# Changing a nanobody against a putative DNA-damage-inducible protein

The target is a putative DNA-damage-inducible protein from Aliivibrio. The site combines a helical face with neighbouring strands and loops, mixing hydrophobic side chains with asparagines and glutamates.

Target sequence: MIYFPYILYKNVLVIYTVNCEVIMRIEMILNSALLPKNGTALIQQEMECRVWQRYPDARIRLRKGTSNHLEIYAPKNDKEAANKLIEEMFNDAEEWLYV

Starting nanobody: DVQLVESGGGLVQAGGSLRVSCAASGRTSSLKQMGWFRQAPGKEREFVAAITLIIGFTYYADSVKGRFTISRDSAKNTVYLQMNSLKPEDTAVYYCAAARRLSLLYPHREEEYNYWGQGTQVTVSS

Backbone model:
């Protein structure tokens, strides 16, 4: 949400923006039974590396569970970009997950 | 290359359940994603469900959410679709599809899938 506060100075309207940043949040639940040893840690490390290059303030939370779930909380365009980063990460999995 | 073979189709009463399976054979190590599509007589083929093969993220069409469950057995290169609370509108040929690249954004698009099975008929009687 963008807010447009303004002040009037010498009969000139001055508009300045107050940044209301939405912090990206990525939450992932992994059933690690089919992952290689240390798979959860490797996934977290790789995701942090790729996501923080573009979204340095993103909060990334991985936890183990009985299901596999990914939720991204962000504005639409950032959500799409984050999904693409994670997509590319897993398409490259042979390079970093099965070492 | 990769061959996909569906099985488990049949006739079932409305409200009933059925599980269809898709076995992948050949050069299956390249596969990243599998899914199910269906085509009813006189209609275009539509997305049903997809699963990513490394992690197991799942996606469902709105019309089947809560009734259908996709799952996988990575040891057997097999994907399952458990269909519960079946309706006559679920009557269709169910096709298995597989992709060499996963798509988290567009798992419902047919062009994301490289390989297709022959289909298995599911008929739901009222």
């Amino acid at each position: 949400m963008i807010y447009f506060p303004y002040i009037l100075y010498k009969n000139v309207l001055v508009i300045y923006t107050v940044n209301c940043e939405v912090i990206m949040r990525i939450e992932m639940i992994l059933n690690s039974a089919l992952l290689p040893k240390n798979g959860t840690a490797l996934i977290q490390q790789e995701m942090e590396c790729r996501v923080w290059q573009r979204y340095p303030d993103a909060r990334i939370r991985l936890r183990k569970g009985t299901s596999n779930h990914l939720e991204i909380y962000a504005p639409k365009n950032d959500k799409e970009a984050a999904n693409k980063l994670i997509e590319e990460m897993f398409n490259d999995a042979e390079e970093w997950l099965y070492v | 290359d990769v061959q996909l073979v569906e099985s488990g189709g049949g006739l079932v009463q409305a409200g009933g359940s059925l599980r269809v399976s898709c076995a992948a054979s050949g050069r299956t190590s390249s596969l990243k994603q599998m899914g199910w599509f269906r085509q009813a007589p006189g209609k275009e083929r539509e997305f049903v469900a997809a699963i990513t093969l490394i992690i197991g993220f799942t996606y469902y069409a709105d019309s089947v959410k809560g009734r259908f469950t996709i799952s996988r057995d990575s040891a057997k290169n097999t994907v399952y679709l458990q269909m519960n609370s079946l309706k006559p509108e679920d009557t269709a040929v169910y096709y298995c599809a597989a992709a060499r690249r996963l798509s988290l954004l567009y798992p419902h698009r047919e062009e994301e899938y490289n390989y297709w099975g022959q289909g298995t008929q599911v008929t739901v009687s009222s």

All structures and binding effects described here were computed, and none was measured. Residues are numbered sequentially along each chain rather than by an antibody scheme, and every change was made in the nanobody.

## 1. Positions 55 and 104

Valine in place of Ile55, with phenylalanine in place of Leu104, raised computed binding. In CDR2, Val55 kept the contacts with the target's Asn68 and Phe90 and added Leu30. In CDR3, Phe104 lost a backbone hydrogen bond to the target's Glu87 but reached beyond Ile86 and Glu87 to Leu70 and Phe90. Broader hydrophobic packing from either change could explain the gain, and this mutant became the current lead.

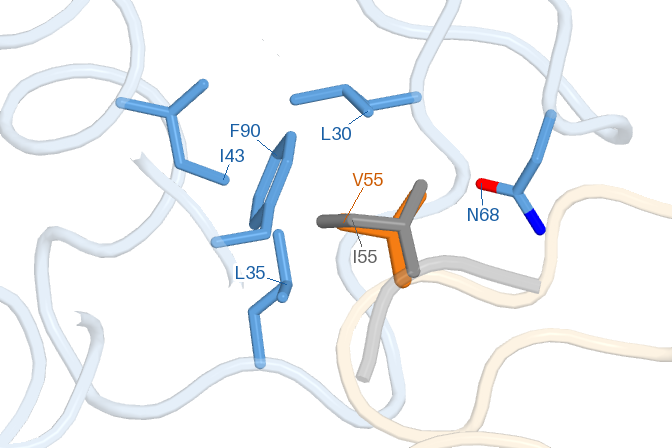
Valine (orange) in place of Ile55 (gray), with target residues including Leu30, Asn68 and Phe90 in blue. The close-ups each come from a single predicted structure, whose polar contacts are dashed; the discussion ignores those that don't recur across predictions.

## 2. Position 56

Arginine in place of Gly56 was expected to hurt badly. The CDR2 glycine had only grazed the target's Asn68. Arginine met Leu34 and made a backbone hydrogen bond to Asn68, but the nanobody's Val55 stopped packing there, suggesting that this loop accommodates bulk poorly.

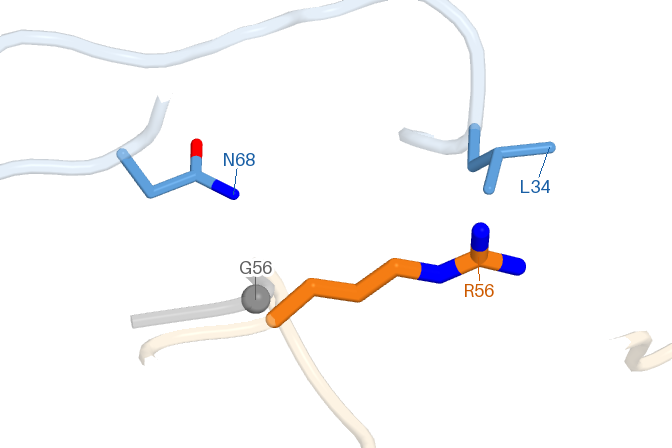
Arginine in place of Gly56, with the target's Leu34 and Asn68.

## 3. Position 57

With tyrosine in place of Phe57, computed binding went up. The CDR2 ring stayed against the target's Met28, Asn68 and His69, trading Leu70 and Phe90 for hydrogen bonds to the backbone of Ile29 and His69. The hydroxyl probably suited the polar backbone of these strands.

Elsewhere, the nanobody's Thr58 replaced Val55 in bonding to Asn68, Arg101 formed a salt bridge with the target's Glu88, and Lys32 exchanged its hydrogen bond to the target's Asn91 for packing. Tyr57 was carried forward.

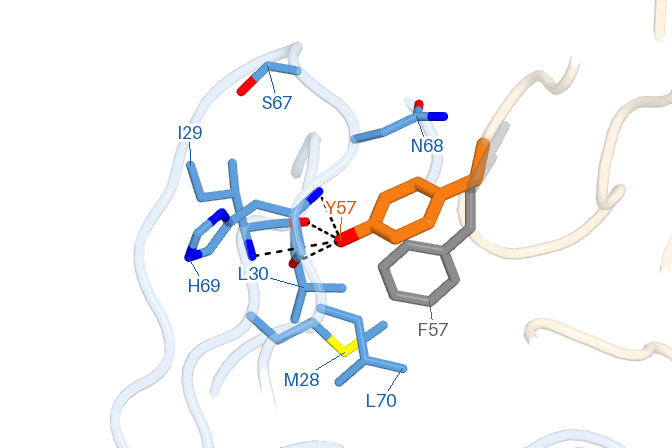
Tyrosine in place of Phe57, with the target's Met28, Ile29, Asn68 and His69.

## 4. Positions 57 and 102

Phenylalanine in place of Tyr57, with methionine in place of Leu102, lowered computed binding. The ring recovered its earlier packing but lost both hydrogen bonds, consistent with the hydroxyl mattering. Methionine in CDR3 may also have contributed, since it kept leucine's contacts with the target's Phe90 and Asn91 but left Glu87.

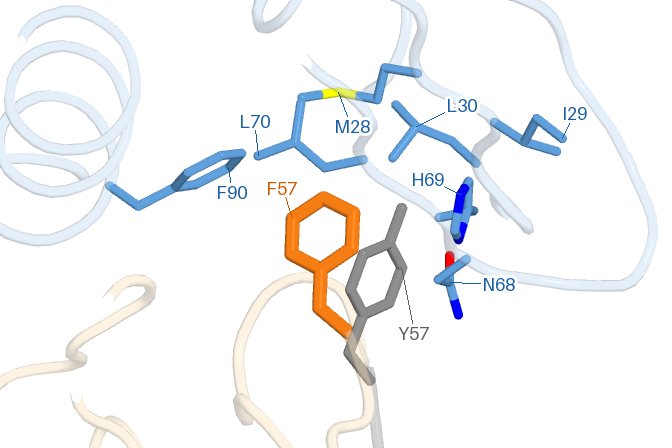
Phenylalanine in place of Tyr57, with the target's Met28, His69, Leu70 and Phe90.

## 5. Positions 58 and 105

Alanine in place of Thr58, with phenylalanine in place of Leu105, sent computed binding far down. Ala58 lost the backbone hydrogen bond to the target's Asn68, while Phe105 spread from the target's Asn83 onto Glu80 and Lys84. The nanobody shifted, and its Tyr57 lost the bond to Ile29, so the extra helix contacts apparently could not offset the disturbance in CDR2.

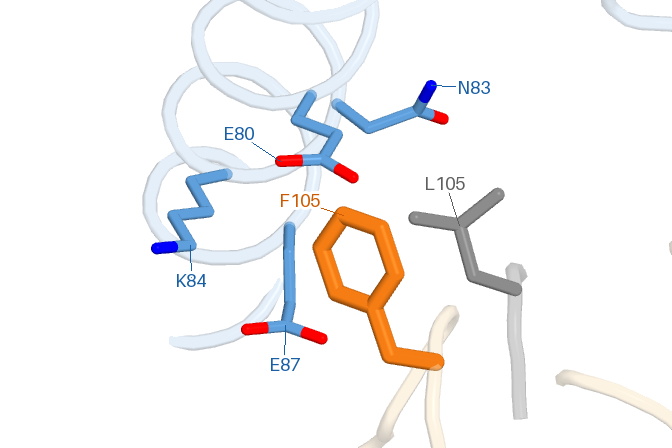
Phenylalanine in place of Leu105, with the target's Glu80, Asn83 and Lys84.

## 6. Positions 57 and 105

Serine in place of Tyr57, with tyrosine in place of Leu105, was expected to hurt severely. The complex could not be modelled reliably, leaving the new contacts unknown. Serine was probably too short to replace the ring against the target's strands, although extra bulk near its Asn83 may also have mattered.

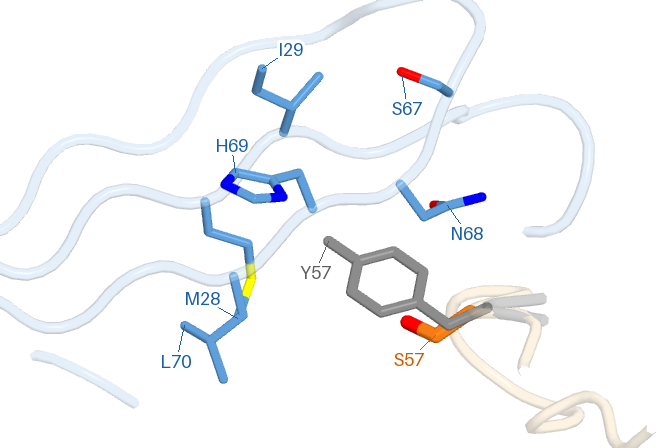
Serine in place of Tyr57, with the target's Met28, Ile29 and His69.

## 7. Positions 56 and 102

With valine in place of Gly56 and glycine in place of Leu102, computed binding fell steeply. No dependable binding geometry emerged. Valine may have crowded CDR2, while glycine removed a side chain that had rested on the target's Glu87 and Phe90; either could have been responsible.

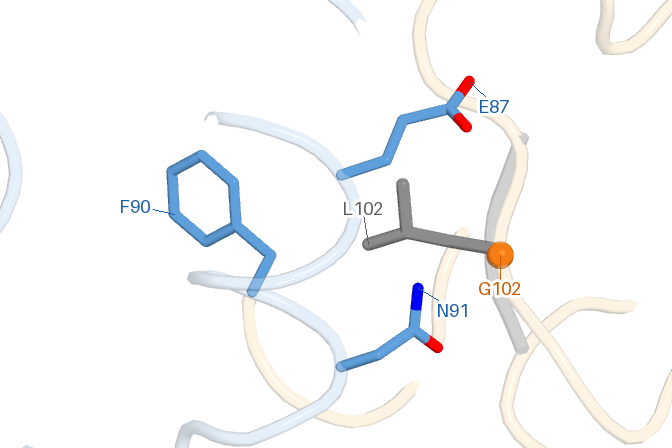
Glycine in place of Leu102, with the target's Glu87, Phe90 and Asn91.

## 8. Position 57

Glycine in place of Tyr57 cut computed binding sharply. The ring's packing and both hydrogen bonds vanished, leaving a faint touch on the target's Asn68, and the nanobody's Thr58 lost its bond too. This single change suggested that the ring anchored CDR2.

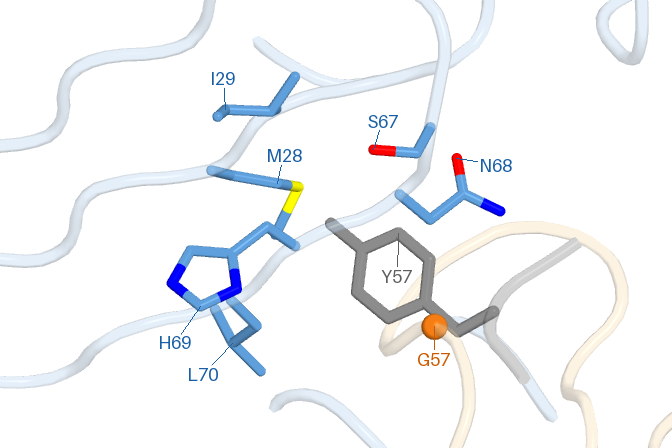
Glycine in place of Tyr57, with the target's Met28, Asn68 and His69.

## 9. Position 105

Glutamine in place of Leu105 left computed binding about level. Both side chains lay against the target's Asn83, a polar neighbour that apparently needed no hydrophobic partner. The current lead kept leucine.

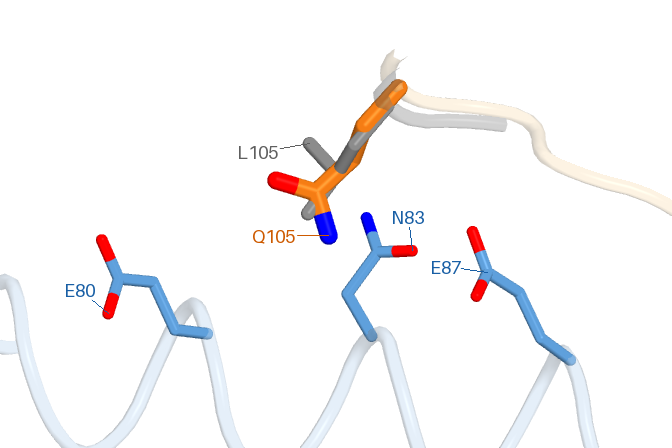
Glutamine in place of Leu105, with the target's Glu80, Asn83 and Glu87.

## 10. Positions 56 and 57

Glutamine in place of Gly56, with histidine in place of Tyr57, was expected to hurt greatly. Glutamine reached the target's Leu34, as arginine had. Histidine kept the bond to the target's His69 and added Leu70, but lost Met28 and Ile29. Both bulk at 56 and a shorter ring at 57 were plausible costs.

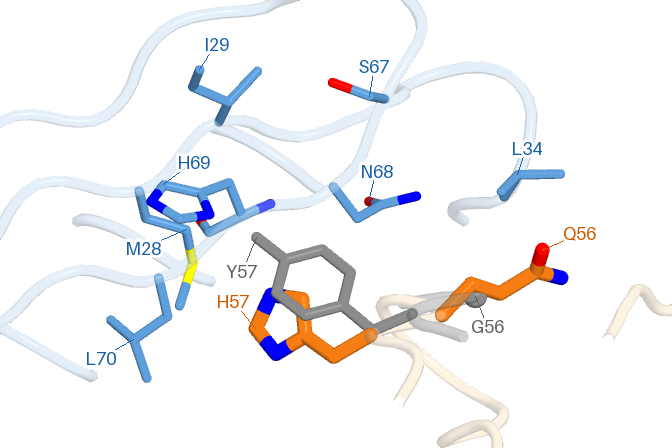
Histidine in place of Tyr57 and glutamine in place of Gly56, with the target's Met28, Leu34 and His69.

## 11. Position 105

Glutamate in place of Leu105 made little difference to computed binding and was not kept. Packing against the target's Asn83 dwindled to glancing contact with Asn83 and Glu87, implying that leucine contributed little there.

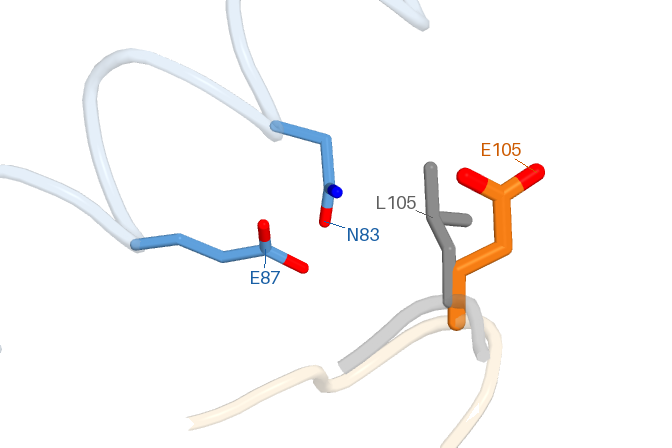
Glutamate in place of Leu105, with the target's Asn83 and Glu87.

## 12. Position 111

Aspartate in place of Glu111 was expected to be roughly neutral. Neither acidic CDR3 residue held a lasting contact with the target, and the current lead stood.

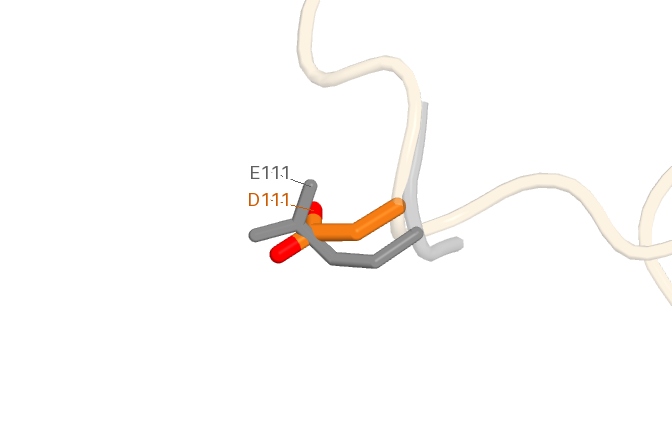
Aspartate in place of Glu111, with no target residue near enough to show.

## 13. Positions 52 and 110

Leucine in place of Thr52, with proline in place of Glu110, was expected to help, and both entered the current lead. Neither position, in CDR2 and CDR3 respectively, steadily touched the target before or after. Phe104 regained the target's Ile86, while Val55 lost the target's Leu30. These contacts did not clearly explain the gain, though an effect on loop shape was possible.

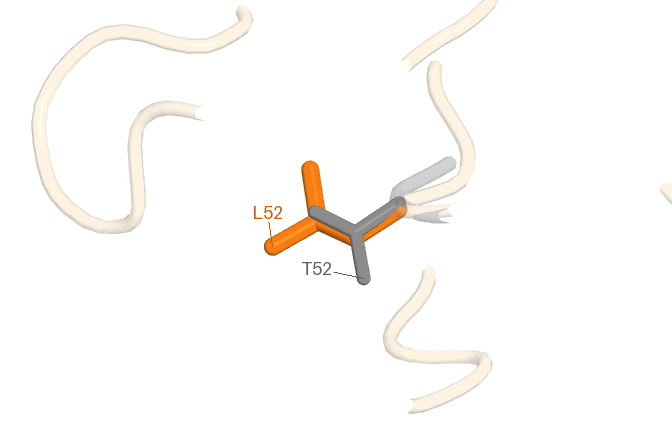
Leucine in place of Thr52, with no target residue near enough to show.

## 14. Positions 58 and 104

With isoleucine in place of Thr58 and histidine in place of Phe104, computed binding dropped a long way. The nanobody could not be placed with confidence. Phe104 had touched the target's Met28, Leu70, Ile86, Glu87 and Phe90, a mostly hydrophobic patch likely to disfavour polar histidine. Isoleucine may also have disturbed the backbone bond to the target's Asn68.

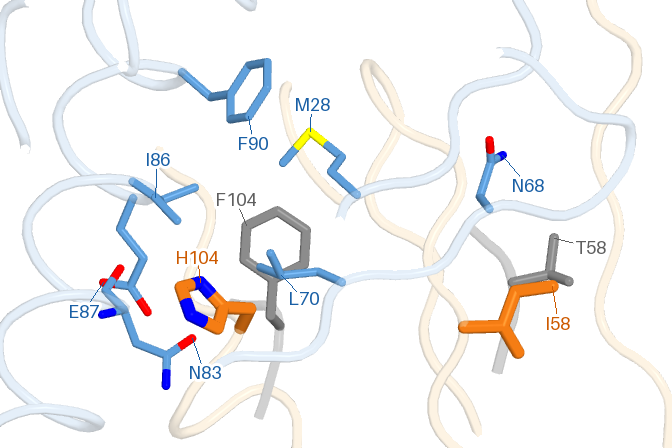
Histidine in place of Phe104 and isoleucine in place of Thr58, with the target's Asn68, Leu70, Ile86 and Phe90.

## 15. Positions 54 and 104

Glutamine in place of Ile54, with aspartate in place of Phe104, was expected to hurt heavily. No trustworthy model of the complex resulted. Both original residues had leaned on the target's Phe90, and burying an amide or a charge there would probably cost hydration with little in return.

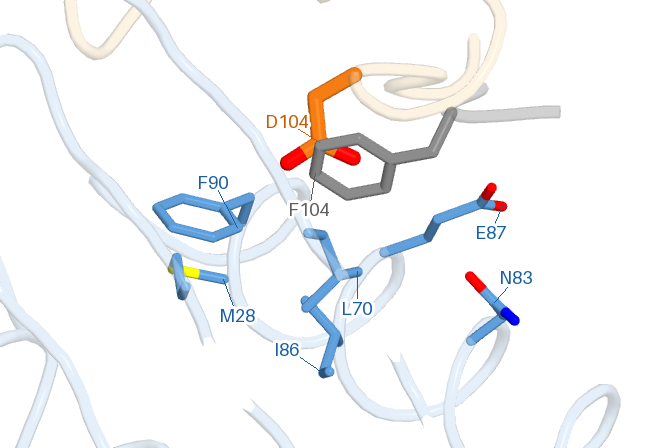
Aspartate in place of Phe104, with the target's Met28, Leu70, Ile86 and Phe90.

## 16. Position 104

Leucine in place of Phe104 brought computed binding down. Leucine retained the target's Leu70, Ile86 and Glu87 and added Asn83, but missed Met28 and Phe90. This reversal isolated the benefit of phenylalanine, which probably came from spanning the whole patch.

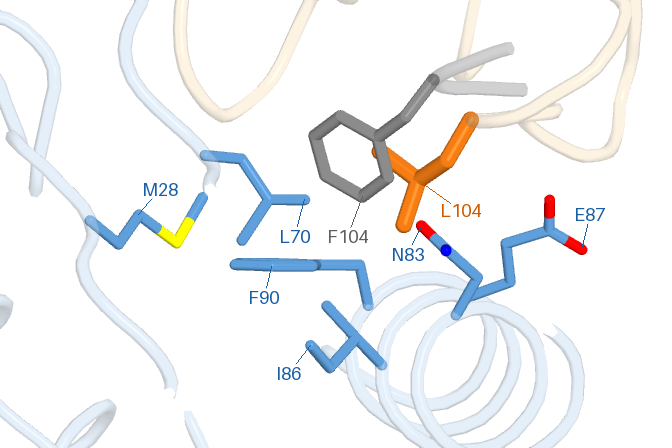
Leucine in place of Phe104, with the target's Met28, Asn83, Ile86 and Phe90.

## 17. Positions 58 and 101

Glutamine in place of Thr58, with histidine in place of Arg101, left computed binding essentially unchanged, and neither was kept. Gln58 preserved the backbone hydrogen bond to the target's Asn68, and His101 in CDR3 rested on the target's Asn91 as arginine had. Neither contact seemed to require the original side chain.

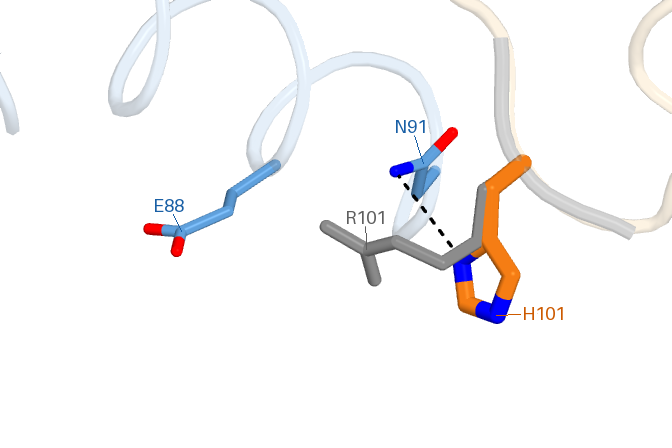
Histidine in place of Arg101, with the target's Glu88 and Asn91.

## The resulting design and what the target wants

Mutant 13 was the best overall, with predicted binding far above the start and a confidently modelled interface. It carried five changes: Leu52, Val55, Tyr57, Phe104 and Pro110.

Final nanobody: DVQLVESGGGLVQAGGSLRVSCAASGRTSSLKQMGWFRQAPGKEREFVAAILLIVGYTYYADSVKGRFTISRDSAKNTVYLQMNSLKPEDTAVYYCAAARRLSFLYPHRPEEYNYWGQGTQVTVSS

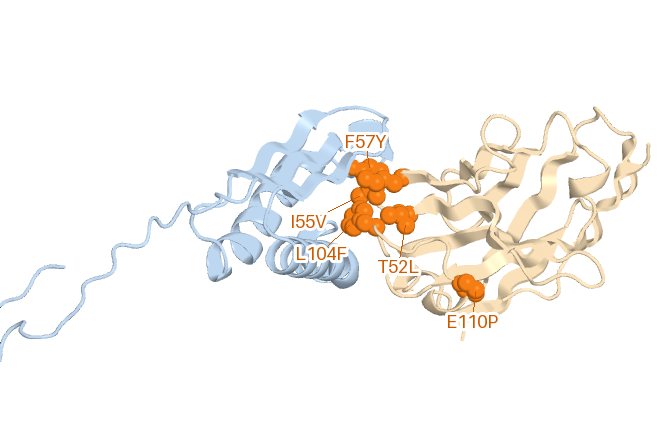
The final complex, with the target pale blue, the nanobody pale orange and the side chains that differ from the start as orange spheres.

The predictions favoured two aromatic anchors on the nanobody. Tyrosine at 57 combined ring packing with hydrogen bonds to the target's backbone at Ile29 and His69, and phenylalanine at 104 covered the target's Met28, Leu70, Ile86 and Phe90. The nanobody's hydrophobic Ile54, Val55 and Leu102 also gathered around Phe90. Backbone hydrogen bonds linked positions 58, 102 and 104 to the target's Asn68, Asn91 and Glu87, and Lys32 formed a salt bridge with the target's Glu94.

The predictions also favoured keeping glycine at 56 and the Leu52 and Pro110 pair, while position 105 tolerated glutamine or glutamate. They argued against bulk at 56, loss of the ring or hydroxyl at 57, and a smaller side chain at 104. Polar residues at 104 and aromatic ones at 105 fared poorly too, but were only tried alongside other changes.